User: The site I want to bind is rich in acidic side chains, mixed with an arginine, a tyrosine, prolines and small nonpolar residues. How can an antibody cover the nonpolar parts without stranding charged groups away from water? The target is a bacterial hydrogenase formation chaperone of the HypC/HybG/HupF family.

Target sequence: MCLGIPGKVLEIREQDALPMGKVEFGGIAKEVCLAYVPEAQVGDYVLVHVGFAISRIDEEEAREIFSYIEQIGQLGELEDAEPPLPEADAASLEAAP

Starting antibody Fv: VH: QVQLVQSGAEVKKPGASVKVSCKASGYTFTHHSTHWVRQAPGQGLEYMGWINSKDGNTNYAQKFQGRVTMTRDTSISTVYMEVRRLRSDDTAVYYCATRFGKDFVWGQGTLVTVSS VL: DIVMTQSPSSLSASVGDRVTITCRASQNIDIFLHWYQHEPGKAPKLLIYAASNLAGGVTSRFSGSGSGTDFTLTISTLQPEDFATYYCLQMGSSIYTFGGGTKVDIK

Predicted structure:
């Protein structure tokens, strides 16, 4: 069982035979591979681990997981107030000129 | 609504070339690669390759390396697929397709007949 | 390119029969195997995505299983509308590959 970070799908793309999504995490958007959750649509919430969406979840589940992450952060001096996925090229998600 | 509209049927002689167009609408053309698939009469579906609509990069199935060229024109949201040195076994319906998540939207198909 | 070996190439069955179709990949493709139903003159119809997930609007008579290299499509109780050709499609590499297809005919 992996702890995933909930995010909201803003855009779906498919280039080079690879399904990708722009996923928002607390106001920051990152490029995420959607190969394991190809049913994901814009507006869906997904759990993301190491740059990959691993499951689709509903908004209530997303809130519950965020709440759990906050609790973990309070059980010690966890410096993970905003636990990000490993950073892909988030700047490159915004467009080609 | 997402739509792929292909050029019309072609009849060609062996040794000639054919260029099939696929015009996209209803989505951001540069966000999705275009895939090509063919089906010869009485045969199964055969994957040919894709073109990245944004940068023009291509990847072809091994069987088609050296005979197929895909290009695109982003100003008119159109992909072209050319098969050179046609043989009778290239007679098929050629489809373009664009992937959205789990599934494709398909063009209507283009029959290319190669006969002497 | 990954070779997909689909079997059988054809079968005859009666309404009500259980039908099993298999695909084997030449290398590990994880769960990235999809099943399509195809009738001549129509676009292929997605039945199962990512090995085991039922596509929207598809009857639960269809199910898929497998991962890695061995995959199975099952039709639990064949109906008249299920007589078609079925294809697996691997999307686990930079070049996709169809299986050879399975034609399901009425007995």
């Amino acid at each position: 069982m992996c702890l995933g970070i909930p995010g909201k799908v803003l855009e779906i793309r498919e280039q080079d035979a690879l399904p990708m999504g722009k996923v928002e995490f607390g106001g920051i958007a990152k490029e995420v591979c959607l190969a394991y959750v190809p049913e994901a649509q814009v507006g869906d919430y997904v759990l993301v681990h190491v740059g990959f969406a691993i499951s689709r979840i509903d908004e209530e589940e997303a809130r519950e997981i965020f709440s759990y992450i906050e609790q973990i952060g309070q059980l010690g001096e966890l410096e993970d107030a905003e636990p990000p996925l490993p950073e892909a090229d988030a700047a490159s998600l915004e467009a080609a000129p | 609504q997402v739509q792929l509209v292909q050029s019309g049927a072609e009849v060609k002689k062996p040794g000639a070339s054919v260029k099939v167009s696929c015009k996209a609408s209803g989505y951001t053309f540069t966000h999705h690669s275009t895939h090509w698939v063919r089906q010869a009469p009485g045969q199964g579906l055969e994957y040919m390759g894709w073109i990245n609509s944004k940068d023009g990069n291509t990847n072809y199935a091994q069987k088609f390396q050296g005979r197929v060229t895909m290009t695109r024109d982003t100003s008119i949201s159109t992909v072209y697929m050319e098969v050179r040195r046609l043989r009778s076994d290239d007679t098929a319906v050629y489809y373009c397709a664009t992937r959205f998540g789990k599934d494709f939207v398909w063009g209507q198909g283009t029959l290319v007949t190669v006969s002497s | 390119d990954i070779v997909m070996t689909q079997s059988p190439s054809s079968l005859s069955a009666s309404v009500g029969d259980r039908v099993t179709i298999t695909c084997r990949a030449s290398q590990n493709i994880d769960i990235f195997l999809h099943w399509y139903q195809h009738e001549p003159g129509k676009a292929p119809k997605l039945l199962i995505y990512a090995a085991s997930n039922l596509a929207g609007g598809v009857t639960s008579r269809f199910s898929g299983s497998g991962s890695g290299t061995d995959f199975t499509l099952t039709i639990s109780t064949l109906q008249p509308e299920d007589f078609a050709t079925y294809y697996c499609l691997q999307m686990g590499s930079s070049i996709y590959t169809f299986g050879g297809g399975t034609k399901v005919d009425i007995k």

Model: The starting model divides the job between its chains, numbered sequentially along each. Heavy His31, Ser33, His35, Trp50, Asn52 and Arg99 meet the target stretch from Arg13 to Pro19, helped by light Tyr96. Light Asp30, Ile31, Phe32 and Tyr49, with heavy Lys102, cover the target loop from Ala35 to Glu39. Every structure and effect on binding here comes from computation, with no experiment behind it. Each round is compared with the template, the best design so far.

User: What happens to binding if we go with heavy Lys102 to Leu?

Model: It is predicted to weaken, so the template stays. This CDR-H3 lysine rests against target Pro38 and Glu39 and shares a backbone hydrogen bond with Pro38. Losing a positive charge beside Glu39 may matter, but the variant has no reliable pose to check that against.

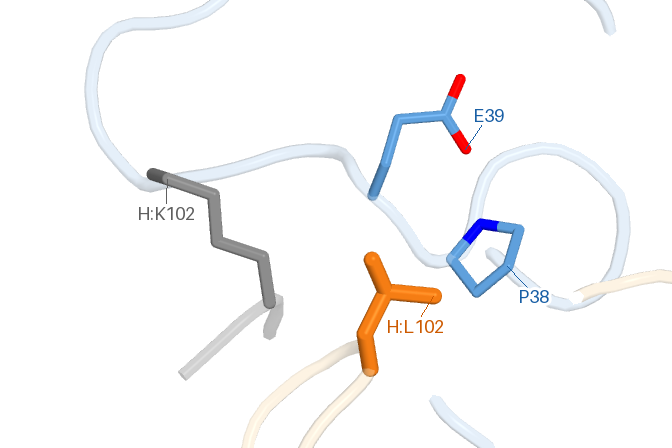
Heavy Lys102 to Leu by target Pro38 and Glu39, with the old side chain gray, the new one orange and target residues blue. In every panel, a dashed line is a polar contact in that particular model; only those that persist from model to model count as bonds in the text.

User: Say what heavy Lys102 to Arg with light Ser94 to Asn does to the interaction.

Model: It loosens the predicted interaction greatly. Arginine keeps the charge that lies near target Glu39, and light Ser94 in CDR-L3 only grazes target Ala17. The variant cannot be placed with confidence, so the loss is unexplained.

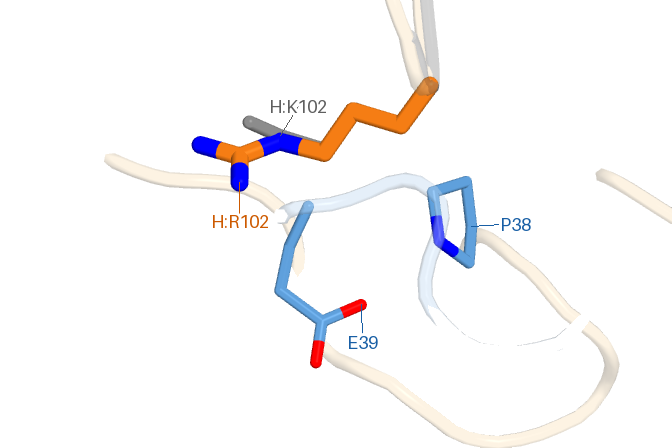
Heavy Lys102 to Arg, laid onto the template's pose, with target Pro38 and Glu39.

User: Would heavy His31 to Ser bind more weakly than the template, or more strongly?

Model: Far more weakly, the prediction says. This CDR-H1 histidine lies against target Arg13 while its backbone bonds to that of target Glu14. No dependable pose emerges for serine, but it could make the same backbone bond, so the missing ring is the likely cost.

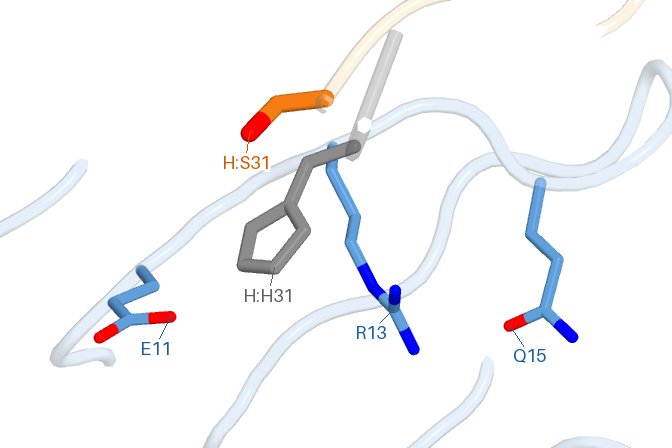
Heavy His31 to Ser with target Glu11, Arg13 and Gln15.

User: What happens with heavy Ser33 to Asn, Trp50 to His and Gly101 to Ile?

Model: Predicted binding gets much weaker. In the template, heavy Ser33 bonds backbone to backbone with target Glu14, Trp50 covers target Asp16 and Ala17, and Gly101 brushes target Pro38. A smaller ring could lose coverage and the two larger side chains could crowd the site, but the new pose is uncertain and no change is isolated.

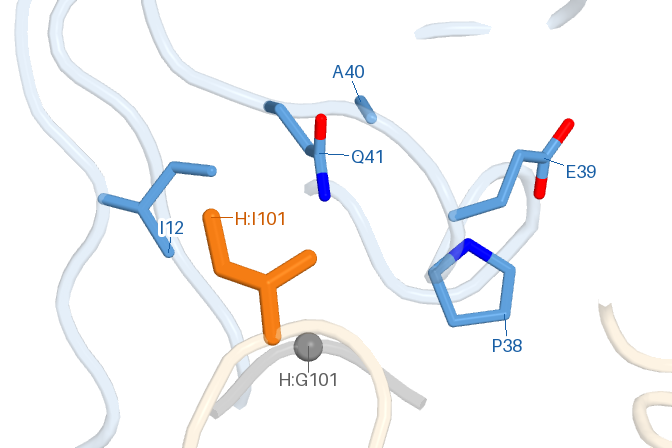
Heavy Gly101 to Ile, laid onto the template's pose, with target Ile12 and Pro38 through Gln41.

User: What does heavy Lys54 to Asp do to the interaction?

Model: It tightens the modelled interaction, and Asp54 enters the template. Neither residue at this CDR-H2 position holds a steady target contact in this comparison. The charge reversal may act at a distance, perhaps on target Arg13, but that is an inference.

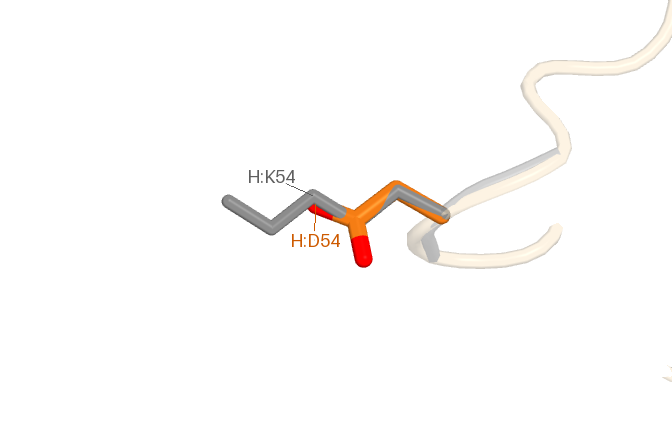
Heavy Lys54 to Asp, with the old binder laid onto the new pose and no target residue close enough to draw.

User: Is a variant with heavy Trp50 to Tyr, heavy Asn57 to Ser and light Ile31 to Phe weaker or stronger?

Model: Much weaker, by prediction. Heavy Tyr50 still covers target Asp16 and Ala17, and heavy position 57 stays marginal, but light Phe31 scarcely reaches target Tyr36, where isoleucine sits snugly. Heavy His35 also loses its hydrogen bond to target Glu14, and light Asp30 its packing against Tyr36. New backbone hydrogen bonds to target Glu14 and Gln15 apparently fail to compensate.

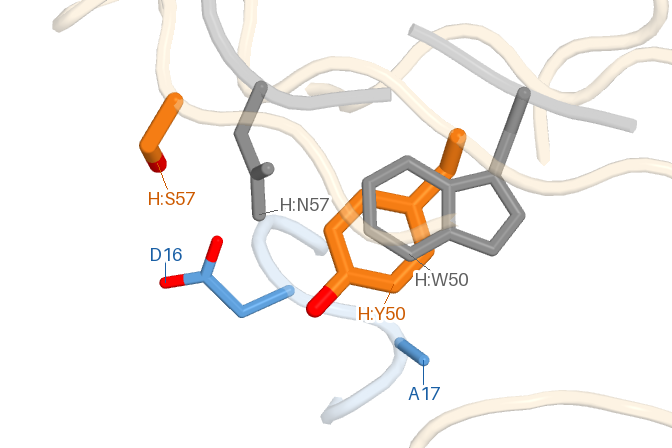
Heavy Trp50 to Tyr and Asn57 to Ser with target Asp16 and Ala17.

User: What if we go with heavy Ser33 to Pro, heavy Gly101 to Ser and light Ser93 to Thr?

Model: Computed binding falls sharply. Heavy Ser33 hydrogen bonds to target Glu14 and Asp16 in this template, while the other two positions make little or no contact. Proline lacks both the backbone NH and the hydroxyl, which could disrupt those bonds, though there is no trustworthy pose to confirm it.

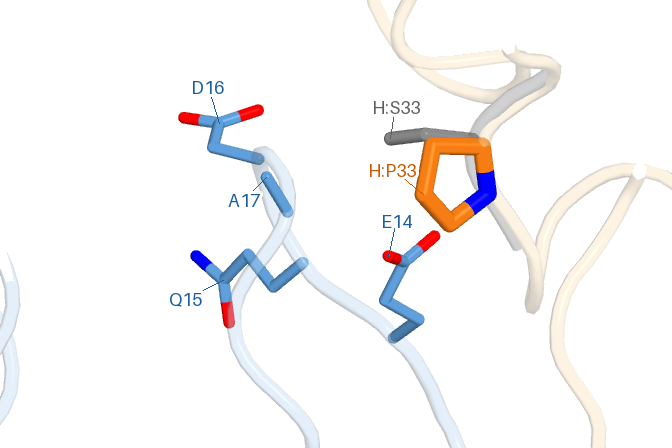
Heavy Ser33 to Pro, laid onto the template's pose, with target Glu14 through Ala17.

User: Say what heavy His31 to Arg with light Asn28 to Tyr does.

Model: It loosens the predicted interaction a great deal. Heavy Arg31 keeps the contacts with target Arg13 and Glu14 and adds a salt bridge to target Glu11, while light position 28 loses only a faint touch on target Pro97. These contacts do not explain the drop, and a new salt bridge is no guarantee of a gain.

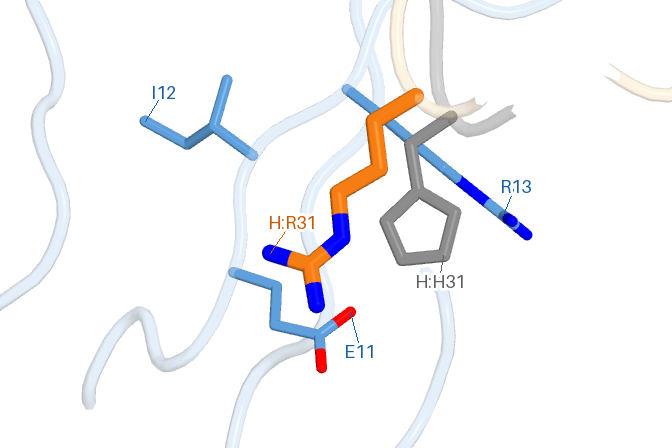
Heavy His31 to Arg with target Glu11, Ile12 and Arg13.

User: Would light Ser94 to Asn alone be weaker or stronger?

Model: Probably neither; predicted binding is roughly equal, and the template keeps serine. Both residues just skim target Ala17. That points to heavy Arg102 as the trouble in the earlier pairing, although the template now differs at heavy position 54.

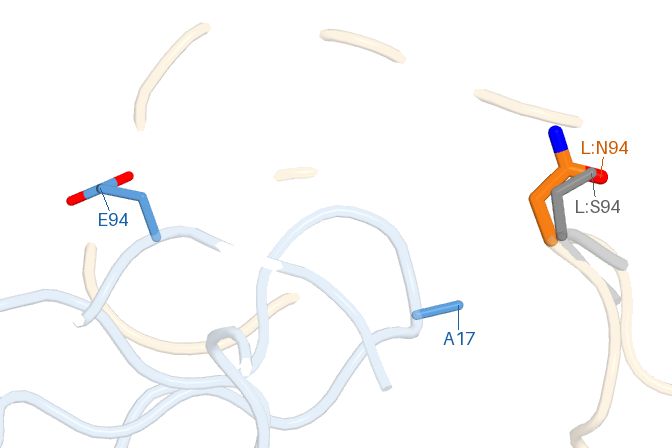
Light Ser94 to Asn with target Ala17 and Glu94.

User: What happens with light Gly92 to Ala and Tyr96 to Lys?

Model: Binding is expected to get much weaker. Light Tyr96 in CDR-L3 lies against target Ala17 and hydrogen bonds to its backbone and to target Glu14. Lysine keeps only the bond to Ala17, and heavy Arg99 comes off target Pro19. Light Ala92 adds glancing contacts with target Leu93 and Glu94. A positive charge seems a poor substitute for the ring, though either change could contribute.

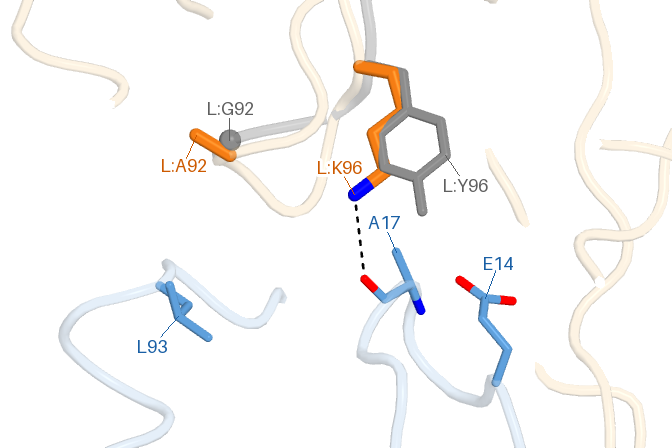
Light Tyr96 to Lys and Gly92 to Ala with target Glu14, Ala17 and Leu93.

User: What do heavy Gly101 to Ser, light Tyr49 to Phe and light Tyr96 to Phe do to the interaction?

Model: They loosen it greatly in the model. Both rings keep their packing, and heavy Ser101 gains a hydrogen bond to the backbone of target Pro38. However, light Phe96 cannot bond to target Glu14, and heavy Lys102 leaves target Glu39. The hydroxyls may matter, but every variant replacing heavy Gly101 also fares badly, so the blame is unsettled.

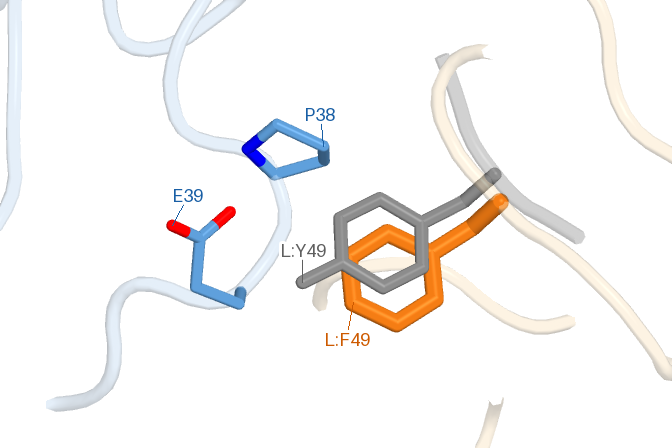
Light Tyr49 to Phe with target Pro38 and Glu39.

User: Would heavy Lys102 to Pro with light Asn53 to Lys bind more weakly or more strongly?

Model: More strongly, by prediction, and both join the template. Light position 53 in CDR-L2 goes from no steady contact to a salt bridge with target Glu39 and a hydrogen bond to the backbone of target Tyr36. Light Tyr49 gains a bond to Glu39 too. Heavy Pro102 stays against target Pro38 but gives up the backbone bond and the Glu39 contact, and heavy His32 leaves target Arg13. Plausibly the light chain now offers Glu39 a better placed charge, though neither change is tested alone.

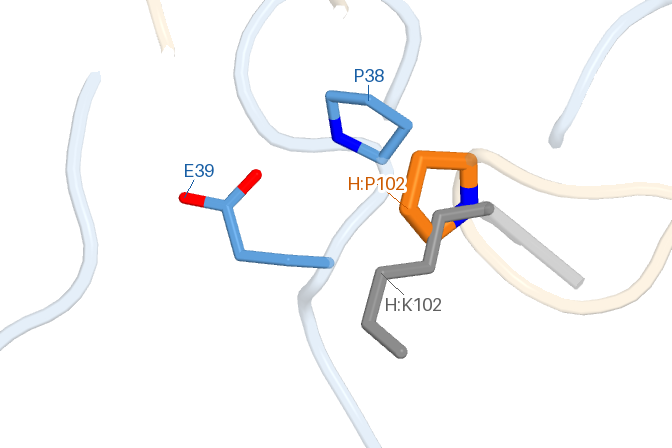
Heavy Lys102 to Pro with target Pro38 and Glu39.

User: What happens if we take heavy His32 to Ser, Ser33 to Ala and Thr58 to Ser?

Model: Predicted binding improves, and all three carry forward. Heavy Ala33 nestles against target Glu14 in place of serine's backbone hydrogen bond, while position 32 stays marginal and 58 makes no steady contact. The pose shifts: heavy Arg99 gains a salt bridge with Glu14, heavy Asn52 bonds to the backbone of target Asp16, and heavy Asp55 to target Gln15, although heavy His35 slips off target Ala17. The gain may come from this reseating as a whole.

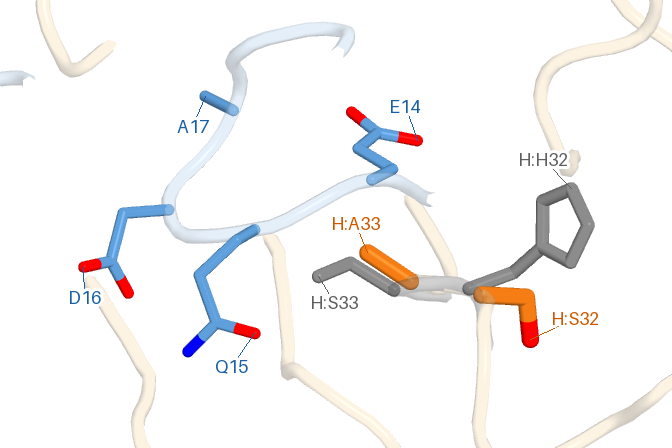
Heavy Ser33 to Ala and His32 to Ser with target Glu14 through Ala17.

User: Say what heavy Arg99 to Lys, light Asp30 to Thr and light Phe32 to Gly do.

Model: They loosen the computed interaction. Heavy Lys99 keeps the salt bridge to target Glu14 but misses target Pro19. In CDR-L1, Thr30 loses the hydrogen bond and most contact with target Tyr36, and Gly32 gives up the ring that covers target Ala35, Tyr36 and Leu93. Lost packing is a likely cause.

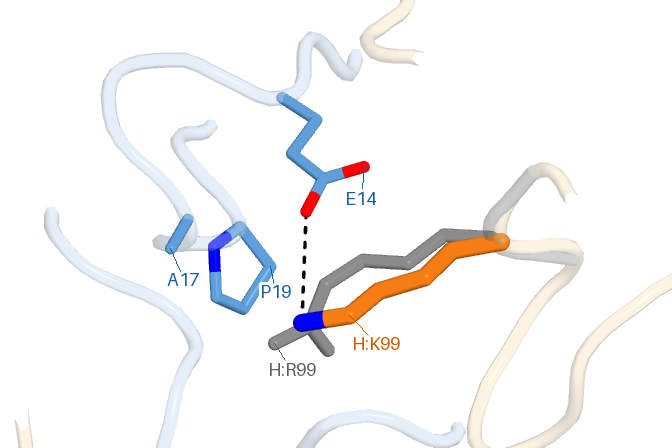
Heavy Arg99 to Lys with target Glu14, Ala17 and Pro19.

User: Is light Met91 to Leu with Ser94 to Val weaker or stronger?

Model: Probably neither; the predictions are about level, and the template stands. Light position 91 loses a slight touch on target Leu93, and Val94 brushes target Ala17 as serine does. Such peripheral contacts seem to count for little.

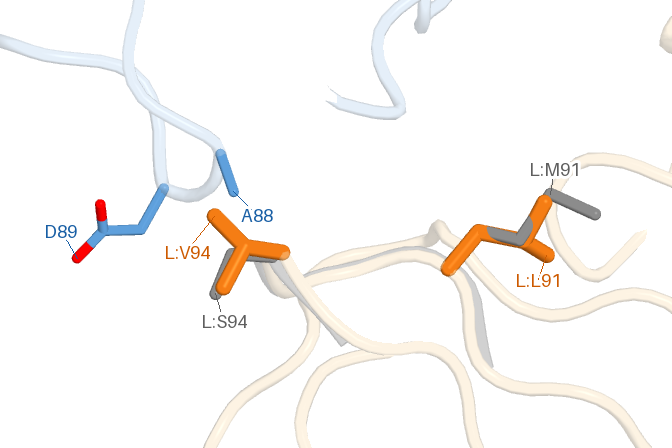
Light Ser94 to Val and Met91 to Leu with target Ala88 and Asp89.

User: What happens with heavy Thr30 to Tyr, heavy Arg99 to Trp and light Ser93 to Gly?

Model: Modelled binding gets far weaker. The pose moves, and heavy Trp99 lies against target Glu14 and Pro38, without the salt bridge or the target Pro19 contact. The other two positions lose only faint contacts, and heavy Gly101 gains a backbone bond to target Gln41. Covering a carboxylate while removing its positive partner is probably costly.

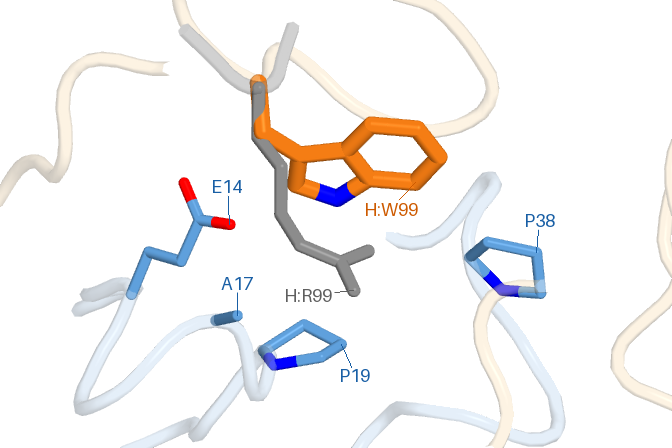
Heavy Arg99 to Trp with target Glu14, Ala17, Pro19 and Pro38.

User: What does heavy Arg99 to Leu with light Phe32 to Met do to the interaction?

Model: It is predicted to loosen it. Heavy Leu99 still touches target Glu14 but loses the salt bridge and target Pro19. Light Met32 covers target Ala35 and Tyr36 but not Leu93. Each does only part of the original job, and either could explain the loss.

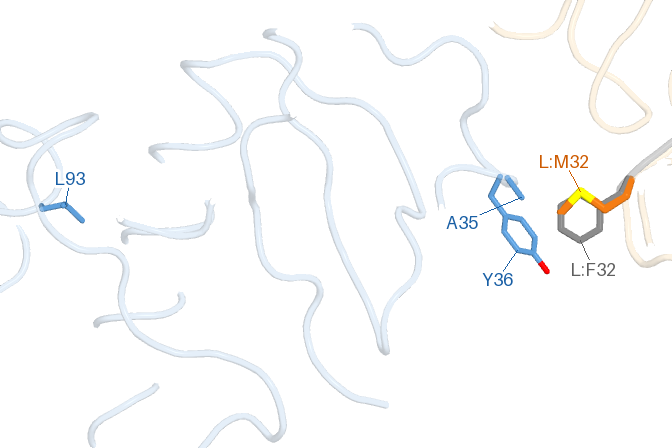
Light Phe32 to Met with target Ala35, Tyr36 and Leu93.

User: Which design comes out best?

Model: The one carrying heavy His32 to Ser, Ser33 to Ala, Lys54 to Asp, Thr58 to Ser and Lys102 to Pro, plus light Asn53 to Lys. Its predicted binding is far better than at the start, with a confidently modelled interface in which heavy Asp54 forms a salt bridge with target Arg13.

Its sequence: VH: QVQLVQSGAEVKKPGASVKVSCKASGYTFTHSATHWVRQAPGQGLEYMGWINSDDGNSNYAQKFQGRVTMTRDTSISTVYMEVRRLRSDDTAVYYCATRFGPDFVWGQGTLVTVSS VL: DIVMTQSPSSLSASVGDRVTITCRASQNIDIFLHWYQHEPGKAPKLLIYAASKLAGGVTSRFSGSGSGTDFTLTISTLQPEDFATYYCLQMGSSIYTFGGGTKVDIK

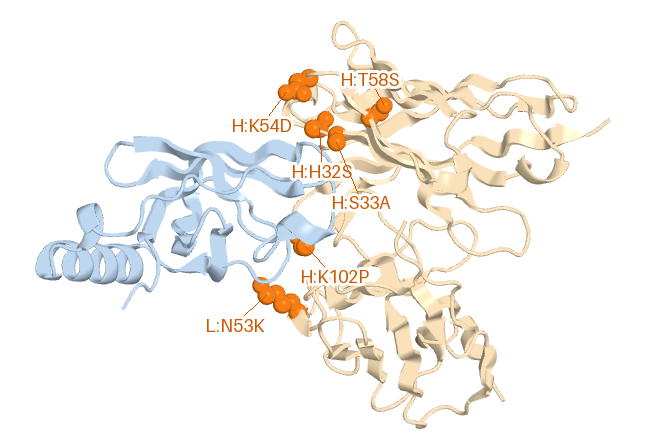
The whole final complex, with the target pale blue, the binder pale orange and side chains that differ from the start as orange spheres.

User: So what does this target want from a binder?

Model: The predictions favor well placed partners for its charges: heavy Arg99 and His35 at target Glu14, light Lys53 and Tyr49 at target Glu39, and an acid at heavy position 54 near target Arg13. Around these they favor rings, with heavy His31 on target Arg13, heavy Trp50 and light Tyr96 around target Ala17, and light Phe32 across target Ala35, Tyr36 and Leu93. Short polar side chains supply hydrogen bonds, heavy Asn52 to target Asp16 and light Asp30 to target Tyr36. Compact residues suit heavy positions 33, 101 and 102, as alanine, glycine and proline, while light positions 91 and 94 tolerate the changes tried.

They disfavor trimming or swapping those rings, removing the tyrosine hydroxyls, replacing heavy Arg99 and enlarging heavy Gly101. Most of that evidence comes from combined changes, so it is firmer for the overall pattern than for any single residue.